# Tuning a minibinder against a bacterial ATP-grasp protein

The target was an ATP-grasp domain-containing protein from bacteria.

Target sequence: MKVGILVGREVTFPEAIINSLNEAGKGKVEAELVTVGGVRLDEPKKYDVIIDRISHEVPYYRATLKRFALEGTHIINNPFWWSADDKFFNFALASKLGVAIPKTVLLPQHSYIEDINSDSLRNLEFPVDWEGIVEYTGLPAFLKPFDGGGWKNVSKIESLEQLLYEYNQTGELCMTLQEGIDFDQFVRCYCVGQKNVLIMPYDPTKPYLSGEQYVPNPDYLEPKLKKRVEKDVRTICKALGYDLNTVEFAIKDGVPYAIDFMNPAPDAELASVGEYNHRWIVDALTNFIINELPKRKTKPSYRWDAMLNPRPAAPKKTRARKTTAKKTATPKKSRAKKAPSE

Starting minibinder, 94 residues: MLEEYRRKLEELKRLFSEAAKEGLGAESRREMFIVADTIDELTRKALWATKDEKEKREIREEFNKAMREIEEQVKGFNDELLLLFIEQIKESVN

Predicted starting complex, target first:
Amino acid sequence: MKVGILVGREVTFPEAIINSLNEAGKGKVEAELVTVGGVRLDEPKKYDVIIDRISHEVPYYRATLKRFALEGTHIINNPFWWSADDKFFNFALASKLGVAIPKTVLLPQHSYIEDINSDSLRNLEFPVDWEGIVEYTGLPAFLKPFDGGGWKNVSKIESLEQLLYEYNQTGELCMTLQEGIDFDQFVRCYCVGQKNVLIMPYDPTKPYLSGEQYVPNPDYLEPKLKKRVEKDVRTICKALGYDLNTVEFAIKDGVPYAIDFMNPAPDAELASVGEYNHRWIVDALTNFIINELPKRKTKPSYRWDAMLNPRPAAPKKTRARKTTAKKTATPKKSRAKKAPSE
Amino acid sequence: MLEEYRRKLEELKRLFSEAAKEGLGAESRREMFIVADTIDELTRKALWATKDEKEKREIREEFNKAMREIEEQVKGFNDELLLLFIEQIKESVN
């Protein structure tokens, strides 16, 4: 098994995961940094697995990883899943699956590109129901981009009047307004393989790299709440198809509101998450890649799979009859389709 | 186009004036912000729909006249955010 790391800004995590994979792999797993130049249409397969730390910020890497996924490389995380996602869609999906989500409204843009005119925008309500929007979210709320990251263009809104003022500055950005949760507990949860969860107490008010954001405490959450958080984390990560993710919860009155969970390359720097959390992440990801991923019965389903790997015509079979109320009505088995691998 | 814009603008000016007569009570202040925003939305929509440069100038003239009248009505209110918002709208259109 050959594993590549496509590195981003992190310096400690890439080295740690490479060393851990090479040691635990015992000559059966080779881990290294990915190096790429021009990527040709017929570029040969180089890796069985790639750990992606940066392609969400670099279109060249994103296109490169999609090309490698076409050759059957497993990418953590899958570029077809996270690149199609946006935060508003992800909130809507998680909410429909029973995860508590702050009330959120997707707003029309304040401004549009010059070629767009009123005929092109005739689908928009006029005037916008600002009072209804604020009644739905309540106040305080956060005005933020529907697809943004890293706190850019985020405003805390404390009145409708302030909302109108701040919205008027957003230009061509597509914004949401989201209910502020006045939490009494806050956690960031790491999830590996859509299964293994680490709950990290987290203080979002402390400076990055201050050493004060993360304080390990395995008993931080009451047992019933811990079970609910772990279940919600697994629900989100499975639904999104993310093998490596963080889910942030603002917990109020025993209800864990999921507020940030589209993290395709979640922070794992030693200086950031601390030694306990860093070691857990490296060990869990190493075990996932070596022991769990090869045994996984389900594969990503791509809409082009049938075109590239046409299923052979199934042998004709007589349908099994249902016999009694005691027996199942299981008429047939189908063969699992295997993706080619070279 | 221009005639429909003028009609809607005159109604919004009237609504603003009614709210301004009530002063800075919470409801009246909120109404002034909402009506000013609606004038901005209406004007940007009208300018986007118009290809004729002469009509665009007439829409901007009507808008600027309306905004001067609105500013005069709230000048003495000493409400910094309201004045900043009105200026923001003027810059957005011009």
């Amino acid at each position: 098994m050959k594993v590549g790391i496509l590195v981003g800004r992190e310096v400690t995590f890439p080295e740690a995961i490479i060393n851990s994979l090479n040691e635990a792999g015992k000559g059966k797993v080779e881990a290294e940094l990915v190096t790429v130049g021009g990527v040709r249409l017929d570029e040969p397969k180089k890796y069985d697995v790639i750990i992606d730390r940066i392609s969400h910020e670099v279109p060249y890497y994103r296109a490169t990883l999609k090309r490698f996924a076409l050759e059957g490389t497993h990418i953590i995380n899958n570029p077809f899943w996270w690149s199609a996602d946006d935060k508003f869609f992800n909130f809507a999906l998680a909410s429909k699956l029973g995860v508590a989500i702050p009330k959120t409204v997707l707003l029309p843009q304040h401004s549009y590109i010059e070629d767009i005119n009123s005929d092109s925008l005739r689908n928009l309500e006029f005037p916008v129901d600002w009072e209804g929007i604020v009644e739905y979210t309540g106040l305080p709320a956060f005005l933020k981009p529907f697809d943004g990251g890293g706190w850019k263009n985020v405003s805390k809104i404390e009145s409708l009047e302030q909302l109108l003022y701040e919205y008027n500055q957003t230009g061509e950005l597509c914004m949401t307004l989201q209910e502020g949760i006045d939490f009494d507990q806050f956690v960031r949860c790491y999830c590996v393989g859509q299964k293994n969860v680490l709950i990290m107490p987290y203080d979002p008010t402390k400076p990055y790299l201050s050493g004060e954001q993360y304080v390990p405490n395995p008993d931080y959450l009451e047992p019933k709440l811990k079970k609910r958080v772990e279940k919600d984390v697994r629900t989100i990560c499975k639904a999104l198809g993310y093998d490596l993710n963080t889910v942030e919860f603002a917990i109020k009155d025993g209800v864990p509101y999921a507020i940030d969970f589209m993290n395709p390359a979640p922070d794992a720097e030693l200086a950031s998450v601390g030694e306990y959390n860093h070691r857990w992440i490296v060990d869990a990801l190493t075990n996932f890649i070596i022991n769990e991923l090869p045994k996984r019965k389900t594969k990503p389903s791509y809409r082009w799979d049938a075109m590239l790997n046409p299923r052979p015509a199934a042998p004709k079979k007589t349908r099994a009859r249902k016999t009694t109320a005691k027996k199942t009505a299981t008429p047939k088995k189908s063969r699992a389709k295997k993706a080619p691998s070279e | 186009m221009l005639e429909e814009y003028r009609r809607k603008l005159e109604e919004l000016k009237r609504l603003f004036s009614e709210a301004a007569k009530e002063g800075l009570g919470a409801e009246s202040r909120r109404e002034m912000f909402i009506v000013a925003d609606t004038i901005d939305e209406l004007t940007r929509k009208a300018l986007w729909a118009t290809k004729d440069e002469k009509e665009k100038r007439e829409i901007r003239e009507e808008f600027n006249k309306a905004m001067r009248e609105i500013e005069e009505q709230v000048k003495g209110f000493n409400d910094e955010l309201l004045l900043l918002f009105i200026e923001q709208i003027k810059e957005s259109v011009n």

Believable as they may look, all the structures and binding effects here were computed rather than measured.

## The target's H110 and E161 patches

The first mutant was R44H, in the binder's second helix, where the arginine lay against target H110 and hydrogen-bonded to it, backbone included. Following this replacement, the target was predicted to be bound far worse than by the starting design, which remained the baseline (the best design so far). The mutant could not be placed reliably. Histidine was probably too short to reach the backbone as arginine had.

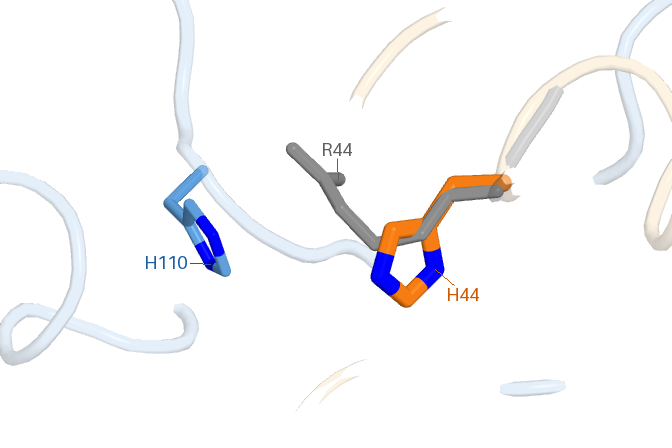
R44H, laid onto the earlier design's pose, beside target H110, with the old side chain gray, the new one orange and the target blue. Dashes in these pictures mark polar contacts in a single prediction; only those that persist from model to model count as bonds in the text.

Next came R30Q, earlier in the same helix. Binder R30 formed a salt bridge with target E161 and rested against E131 and L160. Here the predicted consequence was that binding worsened, so the baseline stayed. No dependable pose emerged, but a neutral glutamine cannot form a salt bridge, and this acidic patch likely preferred a positive charge.

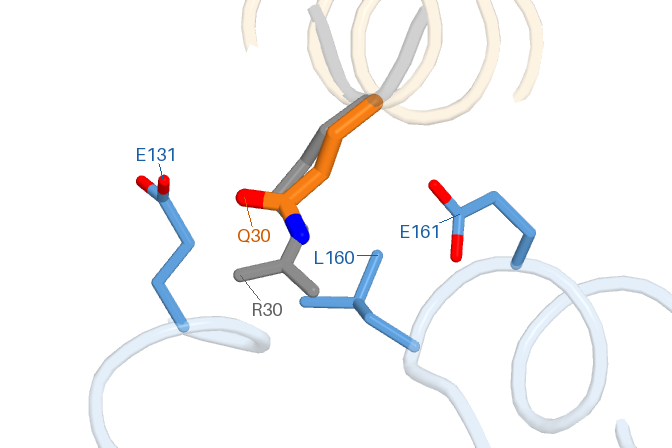
R30Q with target E131, L160 and E161.

## The loop around target F126

E41S was paired with I89V. Binder E41, in helix 2, lay against target F126 and V128, while I89, in helix 4, only grazed N168. In terms of predicted binding, the pair was an improvement and became the baseline. The serine touched target F126 and P127, the valine made no lasting contact, and binder R30 and I34 came away from target L160. These contacts did not explain the gain, and neither replacement could be credited alone.

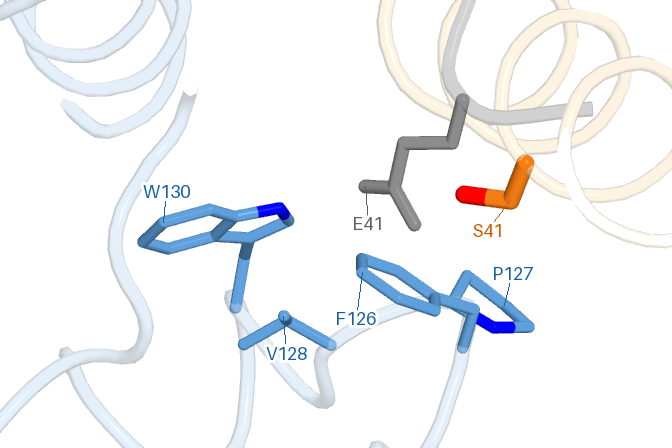
E41S with target F126, P127, V128 and W130.

The following mutant combined R29H and S41G in helix 2. Binder R29 had skimmed target E161, and S41 sat against F126 and P127. This variant probably bound less strongly, going by the prediction, and was dropped. The histidine settled against E161, but the glycine hardly reached F126. Glycine offers no side chain for packing and tends to loosen a helix, so it was a plausible cause, though R29H may have contributed.

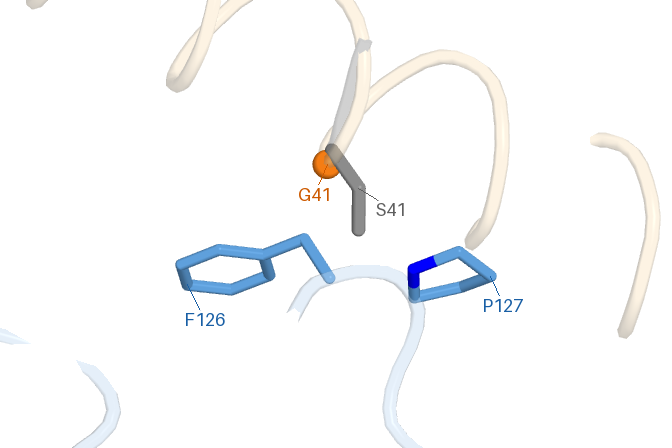
S41G with target F126 and P127.

## The target's Y165 helix and W130

L81E and Q88I both changed the binder's fourth helix. L81 leaned on target E161 and Y165, and Q88 lay against Y165 and hydrogen-bonded to its backbone. The predicted affinity conferred by the pair trailed the baseline's by a wide margin, and neither was kept. The complex was too uncertain to read contacts from. A glutamate near target E161 could have been repelled, and an isoleucine side chain cannot donate a hydrogen bond.

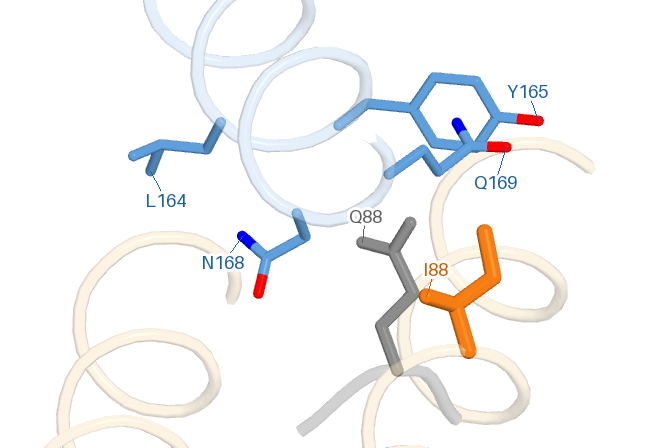
Q88I with target L164, Y165, N168 and Q169.

Back in helix 2, F33K came with D37I. Binder F33 covered target E161 and L164, and D37 hydrogen-bonded to W130. Per the calculations, these replacements appeared to compromise binding severely, leaving the baseline unchanged. Again there was no trustworthy pose. Lysine might have suited the nearby E161, but the mutant gave up both an aromatic surface and a hydrogen-bond acceptor, and either could have mattered.

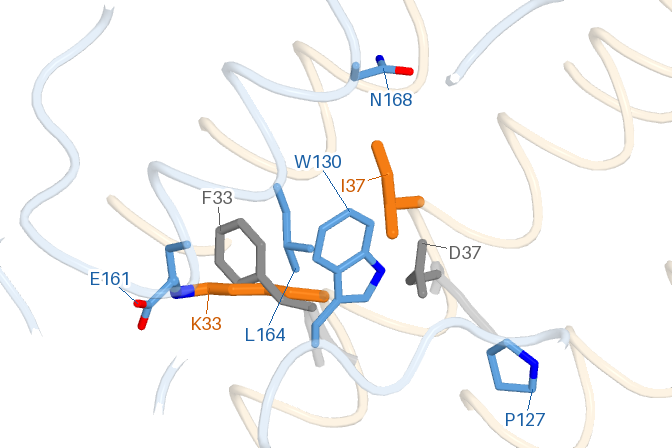
D37I and F33K with target P127, W130, E161, L164 and N168.

Then D37Q was combined with S41E, which restored the original glutamate. In the baseline, binder D37 bonded to target W130 and S41 touched F126 and P127. Following these replacements, the target was expected to be bound better, and both were carried forward alongside I89V.

Binder Q37 now rested on target L164 and hydrogen-bonded to N168. E41 took over the bond to W130, added one to the backbone of V128, and lay against F126 and V128. The starting design's E41 had lacked those bonds, so the pair may have worked together, with glutamine reaching toward the target helix and leaving W130 to the glutamate.

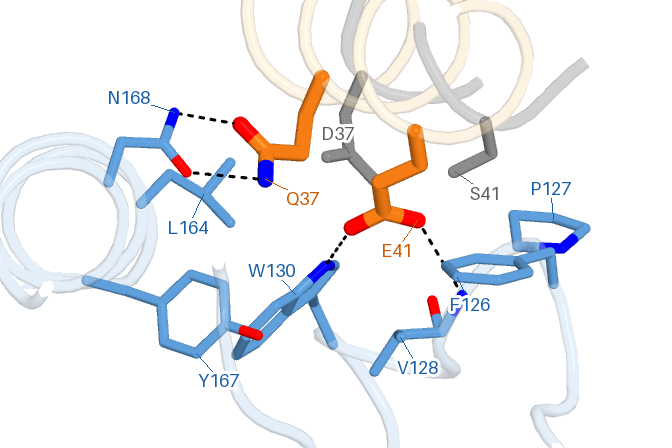
S41E and D37Q with target F126, P127, V128, W130, L164, Y167 and N168.

## The target's loops from H110 to V128

R44Q was tried with L84I. Binder R44 still lay against target H110 and bonded to its backbone, while L84, in helix 4, touched Y165. The modelled consequence of this pair was that binding worsened greatly, so it was discarded. The isoleucine kept the Y165 contact, but the glutamine found no stable partner. Together with R44H, this pointed to position 44 and suggested that polarity without arginine's reach and charge was not enough.

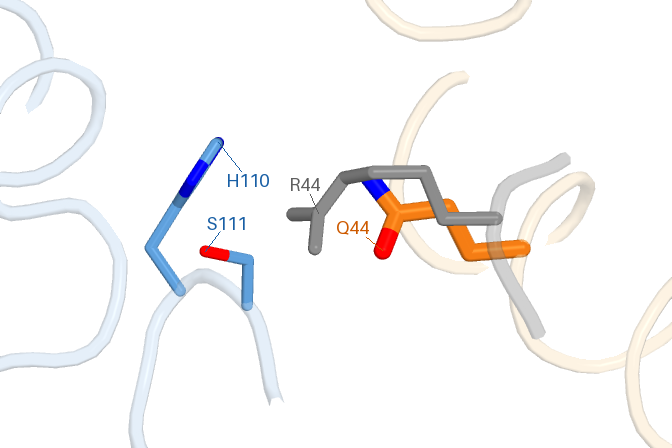
R44Q with target H110 and S111.

K45R changed the neighboring binder residue, a lysine that rested on target F126. In terms of computed binding, it was an improvement and joined the baseline. The arginine kept F126, added contact with L124, and hydrogen-bonded to the backbones of L124 and E125. Elsewhere, binder D40 gained a bond to target H110, and Q37 met W130. Since the charge was unchanged, the gain likely came from the broad guanidinium group, which suits a loop's exposed carbonyls.

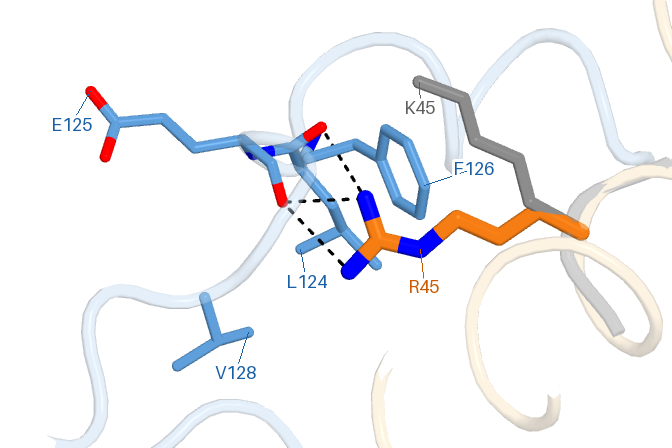
K45R with target L124, E125, F126 and V128.

Q37H was paired with K51Y. Binder Q37 touched target W130 and L164 and bonded to N168, whereas K51, in a binder loop, only brushed N117. This variant was predicted to bind less strongly and was not kept. The histidine bonded to both W130 and N168 and also reached Y167, and the tyrosine bonded to N117. However, binder E41 lost its hold on target V128, and D40 its bond to H110. The ring may have disturbed the arrangement around E41, although K51Y could not be ruled out.

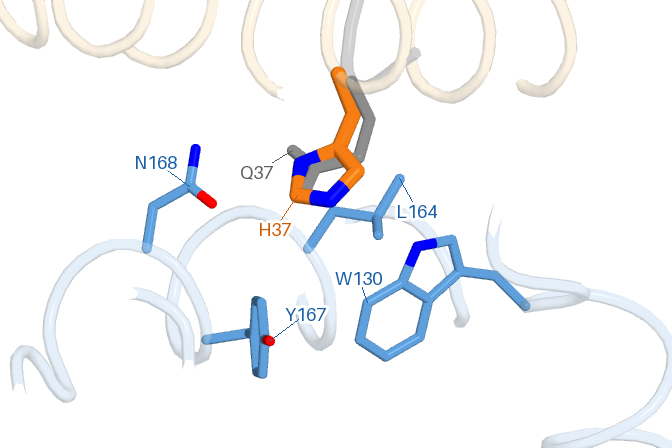
Q37H with target W130, L164, Y167 and N168.

F33W and R44F put new aromatic rings into helix 2. Binder F33 had been lying against target E161, and R44 held the H110 backbone. The expected affinity conferred by the pair fell far short of the baseline's, and both were dropped. The phenylalanine, unable to hydrogen-bond, merely skimmed H110 and S111. The tryptophan spread over target E161, L164 and Y165, while binder L81 and L84 lost their contacts there. Its bulk may have displaced helix 4, compounding the loss of the arginine.

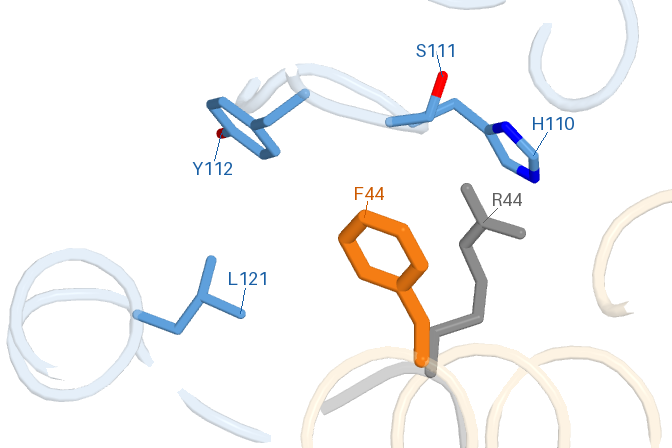
R44F with target H110, S111, Y112 and L121.

## The target helix from L160 to Q169 and the F126 loop

F85H and Q88M returned to helix 4. Binder F85 covered target L164 and Y165, and Q88 hydrogen-bonded to N168 and the Y165 backbone. Per the modelling, the pair appeared to compromise binding heavily, so the baseline stood. The histidine kept only L164, and the methionine touched Y165 and Q169 without either bond. A polar ring now faced a hydrophobic patch and a greasy chain faced polar groups, so both were plausible causes.

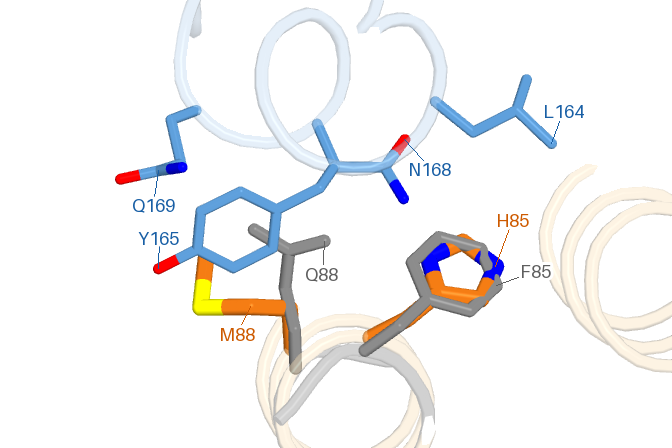
Q88M and F85H with target L164, Y165, N168 and Q169.

R30M came with L81S. Binder R30 touched target L160 and formed its salt bridge with E161, and L81 lay against E161 and Y165. Following these replacements, the target was predicted to be bound worse, and neither was retained. The methionine sat against L160 and E161, while the small serine made no steady contact. Binder R29 picked up a salt bridge to E161, which apparently did not make up for losing the arginine, the leucine or both.

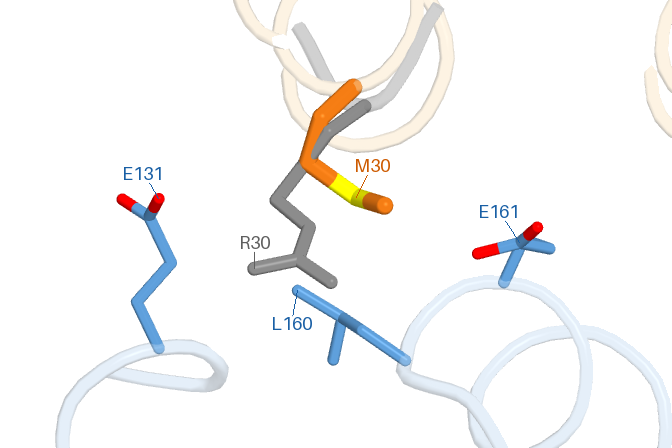
R30M with target E131, L160 and E161.

L84M stood alone, at a binder leucine that touched target Y165. The predicted consequence was that binding held about level, and the baseline kept its leucine. The methionine met the same tyrosine, suggesting that a similarly sized hydrophobic chain could do the job. Binder D40 lost its bond to target H110 at no evident cost, so that bond was probably dispensable.

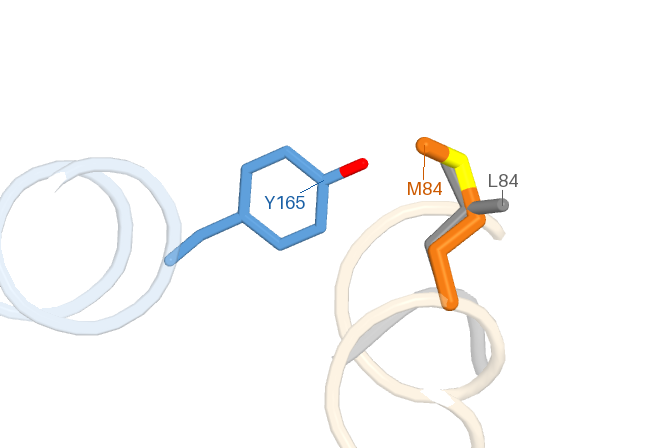
L84M with target Y165.

R29Y was combined with E41V. Binder R29 only grazed target E161, while E41 lay against F126 and V128 and bonded to W130 and the V128 backbone. In terms of predicted binding, this was a large step backward and was not kept. The tyrosine rested on E161, but the valine retained only F126, and binder R45 lost its bond to the target's L124 backbone. Serine had worked at position 41 beside D37, so glutamate may have become important only once Q37 stopped bonding to W130. R29Y may also have played a part.

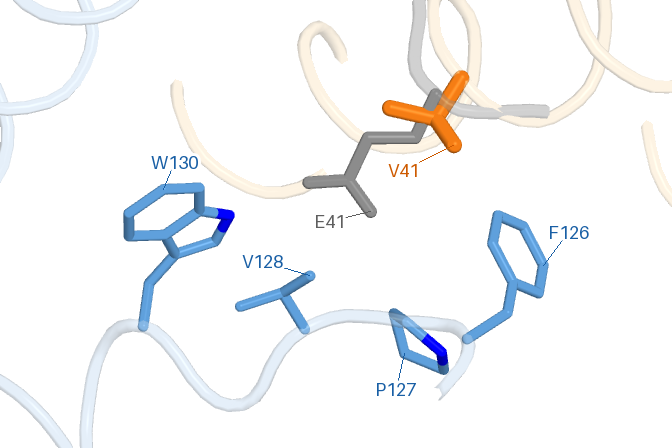
E41V with target F126, P127, V128 and W130.

## What the target wanted

The best design carried D37Q, K45R and I89V, and was predicted to bind far better than the start, with a confidently modelled interface.

Final sequence: MLEEYRRKLEELKRLFSEAAKEGLGAESRREMFIVAQTIDELTRRALWATKDEKEKREIREEFNKAMREIEEQVKGFNDELLLLFIEQVKESVN

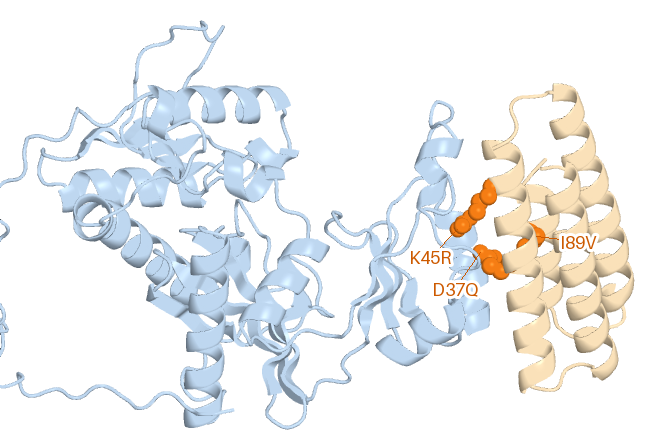
The final complex, with the target pale blue, the binder pale orange and the side chains that differ from the start as orange spheres.

The predictions favored long polar side chains on binder helix 2 that could reach the target's loop backbones: arginine at 44 for H110, and arginine at 45 for L124 and E125. They also favored arginine at 30, opposite target E161. These positions had the clearest evidence, because each was changed alone. Binder Q37 and E41 did well as a pair, bonding to target N168, W130 and the V128 backbone.

On helix 4, the predictions favored hydrophobic L81 and F85 against the target's Y165 region, leucine or methionine at 84, and an amide at 88 for N168 and the Y165 backbone, though most of that evidence came from double mutants. Binder I34, L42 and W48 supplied further packing but were never varied.

The predictions argued against replacing binder R44 or neutralizing R30. More tentatively, they disfavored glycine or valine at 41, isoleucine or histidine at 37, lysine or tryptophan at 33, polar residues at 81 and 85, and hydrophobic ones at 88.